Scientist: The target is a bacterial nucleotidyltransferase, or possibly one domain of it: MLTLRQILDRIQAHKASLRKKYNIRSIAVFGSYVRQEQSSKSDIDVLVEFERPPGLDFVDLADELEVIVGAPVDLVSRGALSQRGYESIAPDLRYV

The starting nanobody, numbered sequentially along its chain, is: QVQLVESGGGPVEAGGSLRLSCAASGRRVKYADIAWFRQAPGKEREFLSVLSLSFNITSIADSVKGRFTMSRDPAKITVYLQMNGLKPEDTAVYYCAAGYDVDYDSRGDPSQYDDWGQGTQVTVSS

Colleague: All the structures and binding outcomes here are computed predictions, with no measured affinities behind them.

Scientist: The first candidate has V102P, in the nanobody's CDR3. How does it fare?

Colleague: It ranks better than the starting design and becomes the best design so far. Proline, like valine, only grazes the target's Ala80. Nearby, though, the binder's Asp101 now rests against target Ser77 and hydrogen-bonds to its backbone, while the binder's Tyr104 gains contact with Ala80. Proline restricts the backbone, so it may hold the loop in a shape that suits these neighbors.

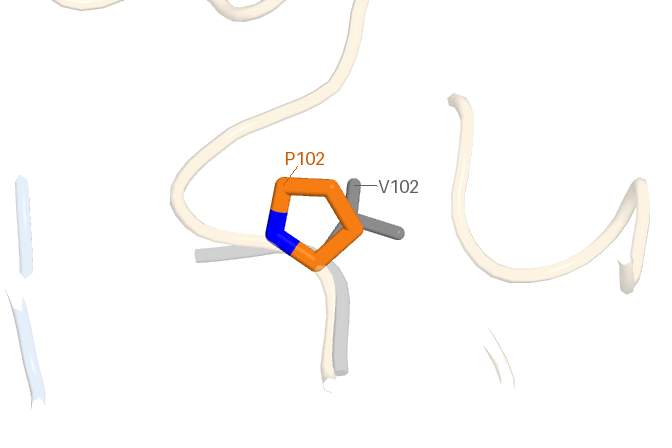
V102P, with the old side chain gray and the new one orange; target residues, blue in the close-ups, are too distant to be drawn here. Throughout, dashed lines are the polar contacts of just the one model drawn; the text counts only contacts that most of the models share.

Scientist: What about S54H, in CDR2?

Colleague: Predicted affinity increases, and the substitution is kept. Serine hardly reaches the target's Asp74, whereas histidine hydrogen-bonds to it and lies against both Asp74 and Val76. The longer side chain seems to bridge a gap to this strand.

The pose also shifts. The binder's Tyr31 gains contact with target Phe58 and Leu75, including a hydrogen bond to the Leu75 backbone. Its Lys30 and Tyr31 give up their polar links to target Glu66, and its Asp101 leaves Phe58. The benefit may come from this whole rearrangement.

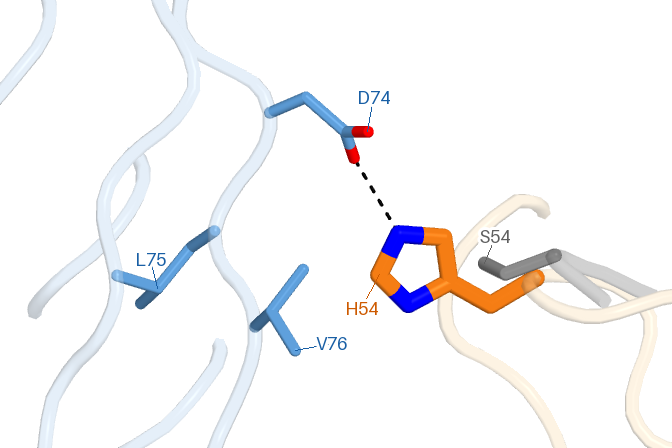
S54H beside target Asp74, Leu75 and Val76, with the old binder laid onto the new pose.

Scientist: And D101Y, in CDR3?

Colleague: That candidate ranks far worse, so Asp101 stays. In the shifted pose, the aspartate sits against the target's Pro53, Pro54 and Gly55 and hydrogen-bonds to the Gly55 backbone. With tyrosine, the model cannot place the nanobody confidently. A large aromatic ring is probably hard to fit so close to that target loop.

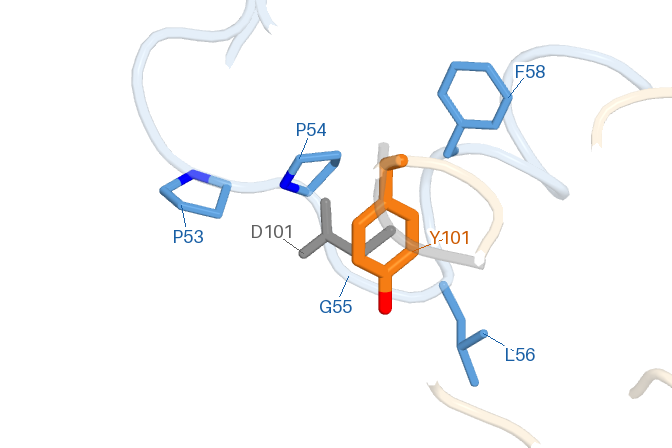
D101Y near target Pro53, Pro54, Gly55, Leu56 and Phe58.

Scientist: What happens with D103P and Y104R together, both in CDR3?

Colleague: The pair scores above the best design so far, and both are carried forward. Asp103 touches target Pro53, Pro54 and Gly79 and hydrogen-bonds to Ser77; proline keeps only the Pro53 contact. Tyr104 has no consistent partner by this stage, but arginine lies along target Ala80, Leu81 and Ser82, with a backbone-to-backbone hydrogen bond to Gly79.

Elsewhere, the binder's Arg27 gains contact with target Val59 and a salt bridge to Asp60, and its Tyr100 reaches Phe58. Its Phe55 leaves Ala80, and its Asp101 leaves Pro53 and Pro54. CDR3 appears to settle into a better fit, though neither substitution can be credited alone.

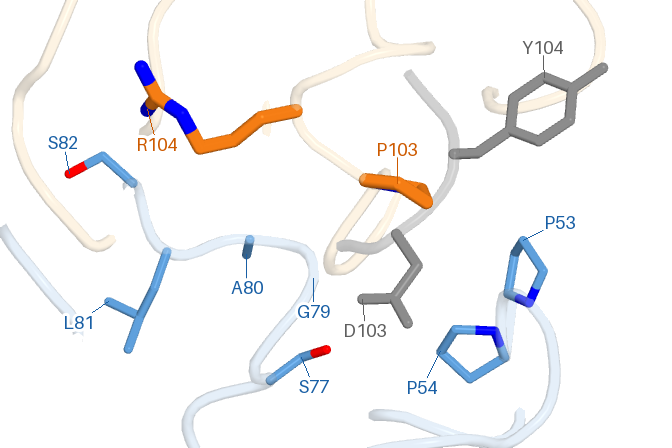
D103P and Y104R with target Pro53, Pro54, Ser77 and Gly79 through Ser82.

Scientist: How does D101S compare?

Colleague: It is predicted to bind better and becomes the best design so far. The binder's Asp101 now touches target Phe58 and Ser77 and hydrogen-bonds to Ser77. Serine keeps just the Phe58 contact, so the contacts alone don't explain the gain. Perhaps a small neutral residue avoids the cost of partly burying a charge beside an aromatic ring. A preference for small size would also fit the tyrosine result.

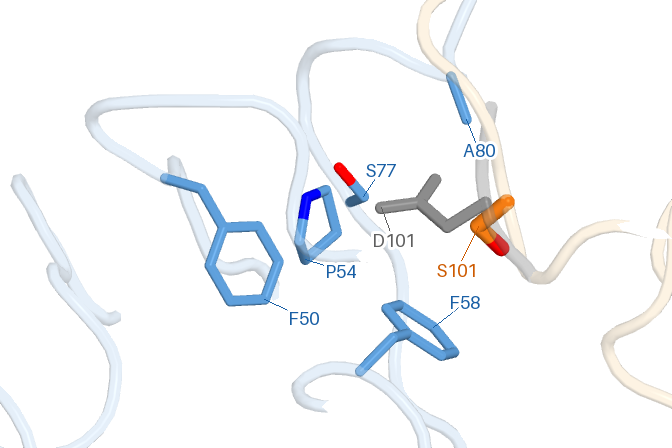
D101S among target Phe50, Pro54, Phe58, Ser77 and Ala80.

Scientist: Over in CDR1, what does Y31G do?

Colleague: By the model, it makes the nanobody far less likely to bind, and it is dropped. The binder's Tyr31 nestles against target Phe58, Ala62 and Leu75 and hydrogen-bonds to the backbone of Val73 and Leu75. Tyrosine suits such a site, offering a ring for the nonpolar surface and a hydroxyl for the strand's polar edge. Glycine offers neither, and no reliable pose emerges.

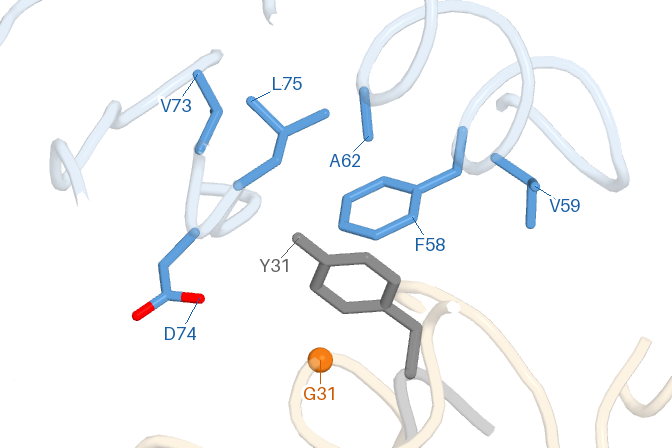
Y31G with target Phe58, Val59, Ala62, Val73, Asp74 and Leu75.

Scientist: And Y100N, in CDR3?

Colleague: Predicted affinity decreases sharply, so the tyrosine stays. The binder's Tyr100 covers the target's Leu56, Phe58 and Val59, a hydrophobic patch on a helix. Asparagine reaches only Val59. Being shorter and more polar, it likely leaves much of that patch uncovered.

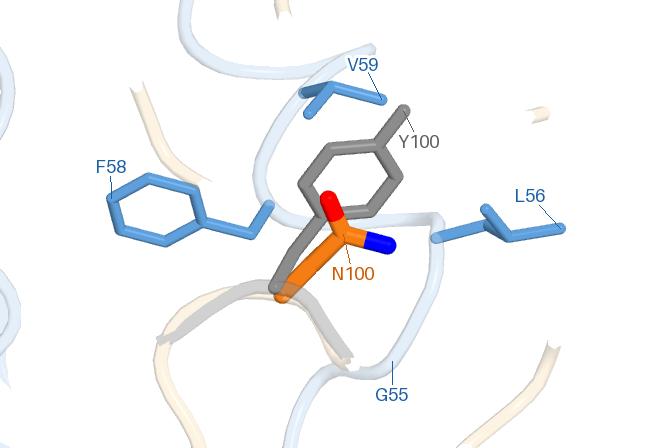
Y100N beside target Gly55, Leu56, Phe58 and Val59.

Scientist: What is the result for R28A, in CDR1?

Colleague: It scores far below the best design so far and isn't kept. The binder's Arg28 leans on target Val59 and forms salt bridges with Asp63 and Glu66. Alanine retains the Val59 contact but has no charge to offer the acidic residues. The binder's Tyr100 gains contact with target Gly55, but its Arg27 loses Val59, and its Tyr31 loses both the packing and the hydrogen bond at Leu75. That suggests the salt bridges also help position the rest of CDR1.

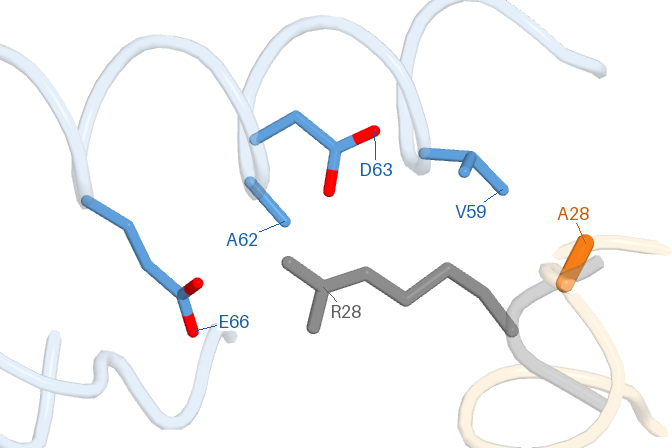
R28A with target Val59, Ala62, Asp63 and Glu66.

Scientist: How about R104L, in CDR3?

Colleague: It ranks about the same, and Arg104 remains. Leucine makes the same backbone hydrogen bond to target Gly79 and lies against Ala80, Leu81 and Ser82 just as arginine does. The positive charge therefore seems dispensable here. A main-chain bond needs no particular side chain, and leucine can apparently stand in for arginine's nonpolar stem.

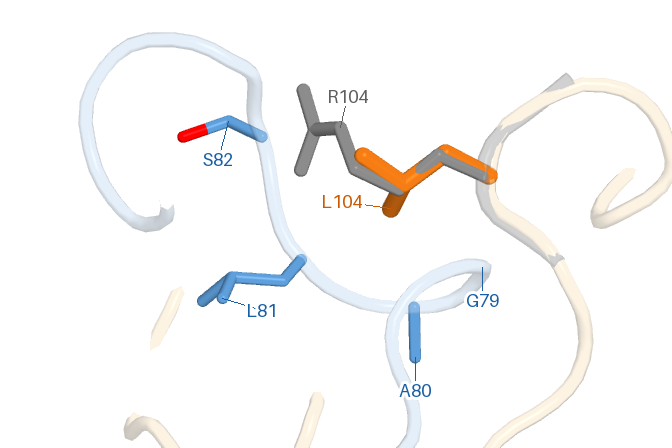
R104L alongside target Gly79, Ala80, Leu81 and Ser82.

Scientist: What does the model make of Y31K in CDR1 with F55M in CDR2?

Colleague: The combination is predicted to bind much worse and is set aside. The binder loses the Tyr31 ring that sits against target Phe58, Ala62 and Leu75, along with the Phe55 ring that rests on Val76. Both replacements are flexible, and lysine brings a charge to a largely nonpolar site. There is no trustworthy pose to inspect, and the effects of the two substitutions can't be separated.

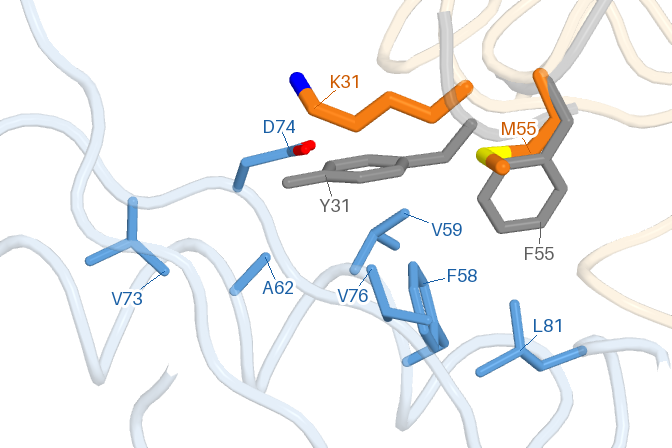
Y31K and F55M laid onto the earlier design's pose, near target Phe58, Val59, Ala62, Val73, Asp74, Val76 and Leu81.

Scientist: And F55H by itself?

Colleague: That ranks far worse, so Phe55 is retained. The phenylalanine lies against the target's Val76, and with histidine the model finds no convincing placement for the nanobody. Histidine is still a ring, but a smaller and more polar one, which probably makes it a poor partner for valine.

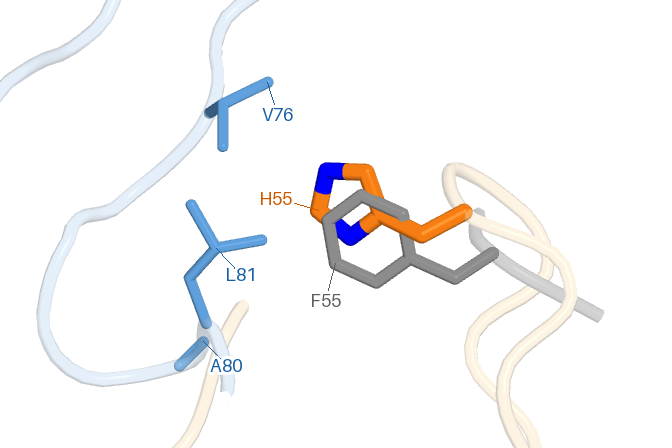
F55H near target Val76, Ala80 and Leu81.

Scientist: What comes of pairing Y31R in CDR1 with Y100L in CDR3?

Colleague: Predicted affinity decreases steeply, and neither is adopted. The binder's Tyr31 and Tyr100 both touch target Phe58, with Tyr31 also bonding to the strand backbone and Tyr100 covering Leu56 and Val59. Without them, the pose is too uncertain to read. Arginine and leucine may both be poor substitutes for a flat ring, but either substitution could account for the drop.

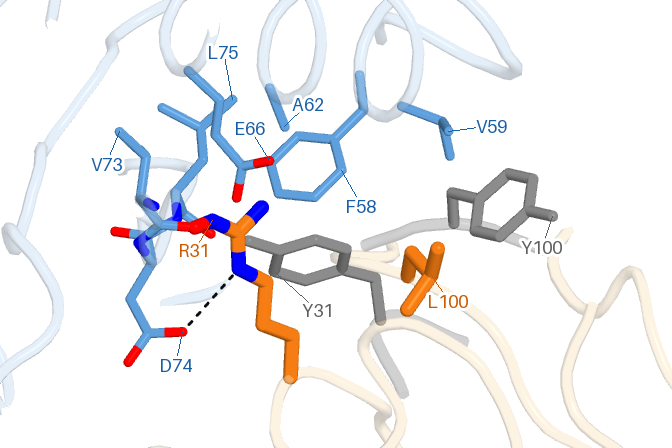
Y31R and Y100L with target Phe58, Val59, Ala62, Glu66, Val73, Asp74 and Leu75.

Scientist: Further along CDR3, what about D114G?

Colleague: It scores about level with the best design so far, which stays as it is. The binder's Asp114 only brushes target Gly55 and Leu56, and glycine makes no lasting contact. This position seems to sit at the rim of the interface and contribute little.

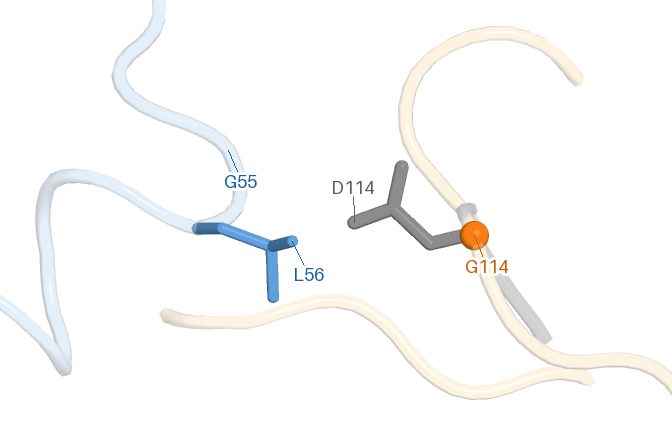
D114G near target Gly55 and Leu56.

Scientist: How does R28Y do, in CDR1?

Colleague: The model makes it much less likely to bind, so Arg28 stays. Tyrosine touches target Val59 and Asp63 and hydrogen-bonds to Asp63, but arginine's salt bridges to Asp63 and Glu66 are gone. The binder's Arg27 also loses its Val59 contact and its salt bridge to Asp60. Since alanine also fares badly, positive charge looks like the missing ingredient, and bulk plus a neutral hydrogen bond doesn't appear to replace it.

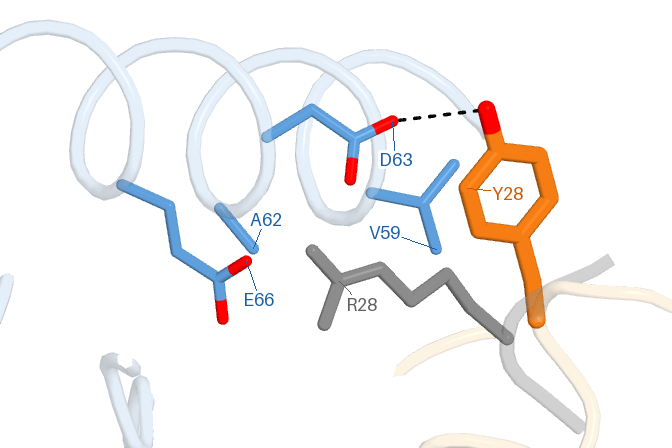
R28Y beside target Val59, Ala62, Asp63 and Glu66.

Scientist: And F55I in CDR2 together with R104F in CDR3?

Colleague: This candidate scores well below the best design so far and is not taken forward. Ile55 still touches target Val76, and Phe104 keeps arginine's backbone bond to Gly79 and its contacts with Ala80, Leu81 and Ser82. What disappears is the hydrogen bond from the binder's His54 to target Asp74. A branched isoleucine might disturb the adjacent histidine, but the phenylalanine at 104 could also be responsible.

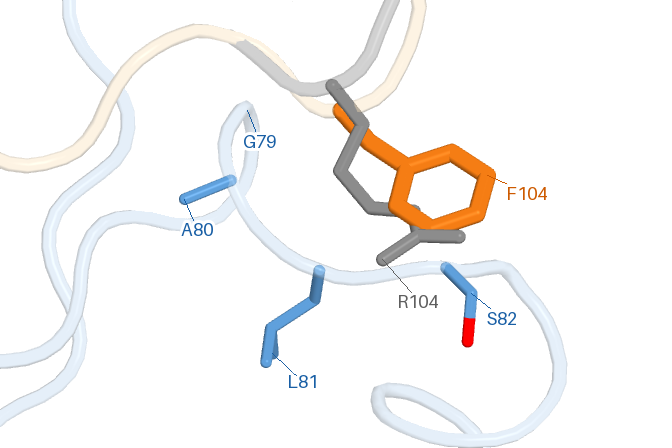
R104F with target Gly79, Ala80, Leu81 and Ser82.

Scientist: What does P103L do, in CDR3?

Colleague: It is predicted to bind far worse, so the proline is kept. Leucine preserves the contact with target Pro53 and adds one with Gly79, while the binder's Arg104 loses contact with Leu81. That seems little to explain so large a drop. Proline's value may lie in constraining the loop, which leucine cannot do as well.

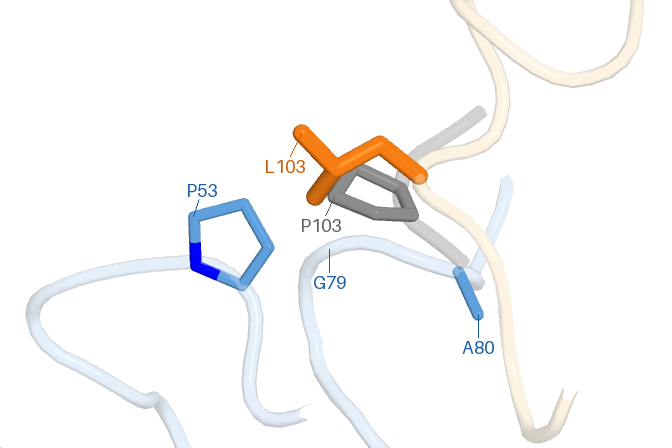
P103L near target Pro53, Gly79 and Ala80.

Scientist: Which design comes out best overall?

Colleague: The one carrying S54H, D101S, V102P, D103P and Y104R. It ranks far better than the start, and its predicted interface is confident. Its sequence is: QVQLVESGGGPVEAGGSLRLSCAASGRRVKYADIAWFRQAPGKEREFLSVLSLHFNITSIADSVKGRFTMSRDPAKITVYLQMNGLKPEDTAVYYCAAGYSPPRDSRGDPSQYDDWGQGTQVTVSS

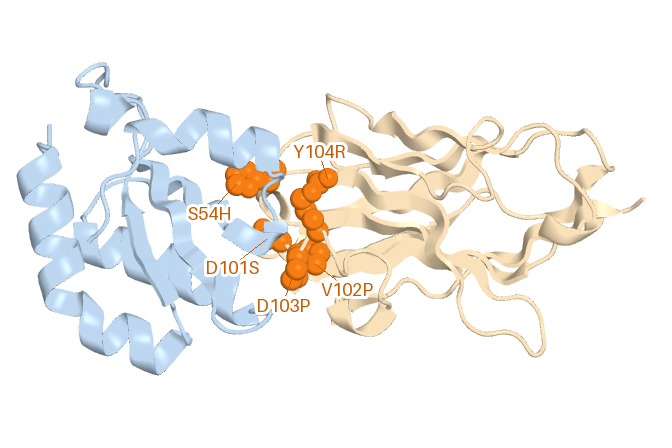
The final complex, with the target pale blue, the binder pale orange and the side chains that differ from the start as orange spheres.

Scientist: So what does this target want from a binder?

Colleague: The predictions favor aromatic cover for its hydrophobic surface, with positive charge alongside. The binder's Tyr31 and Tyr100 cover the region around target Phe58, and Tyr31 also bonds to the backbone of Val73 and Leu75. Arginines at binder positions 27 and 28 meet the acidic helix face formed by Asp60, Asp63 and Glu66, though only Arg28 is tested directly. In CDR2, the model prefers histidine at 54 to reach target Asp74 and phenylalanine at 55 against Val76.

In CDR3, it favors a small neutral residue at 101 and prolines at 102 and 103, probably for loop shape. Position 104 bonds to target Gly79 through its backbone and accepts arginine or leucine, while 114 seems to matter little. The predictions argue against removing the charge at 28, giving up the tyrosines at 31 or 100, putting a polar ring at 55, adding bulk at 101 or swapping Pro103 for leucine.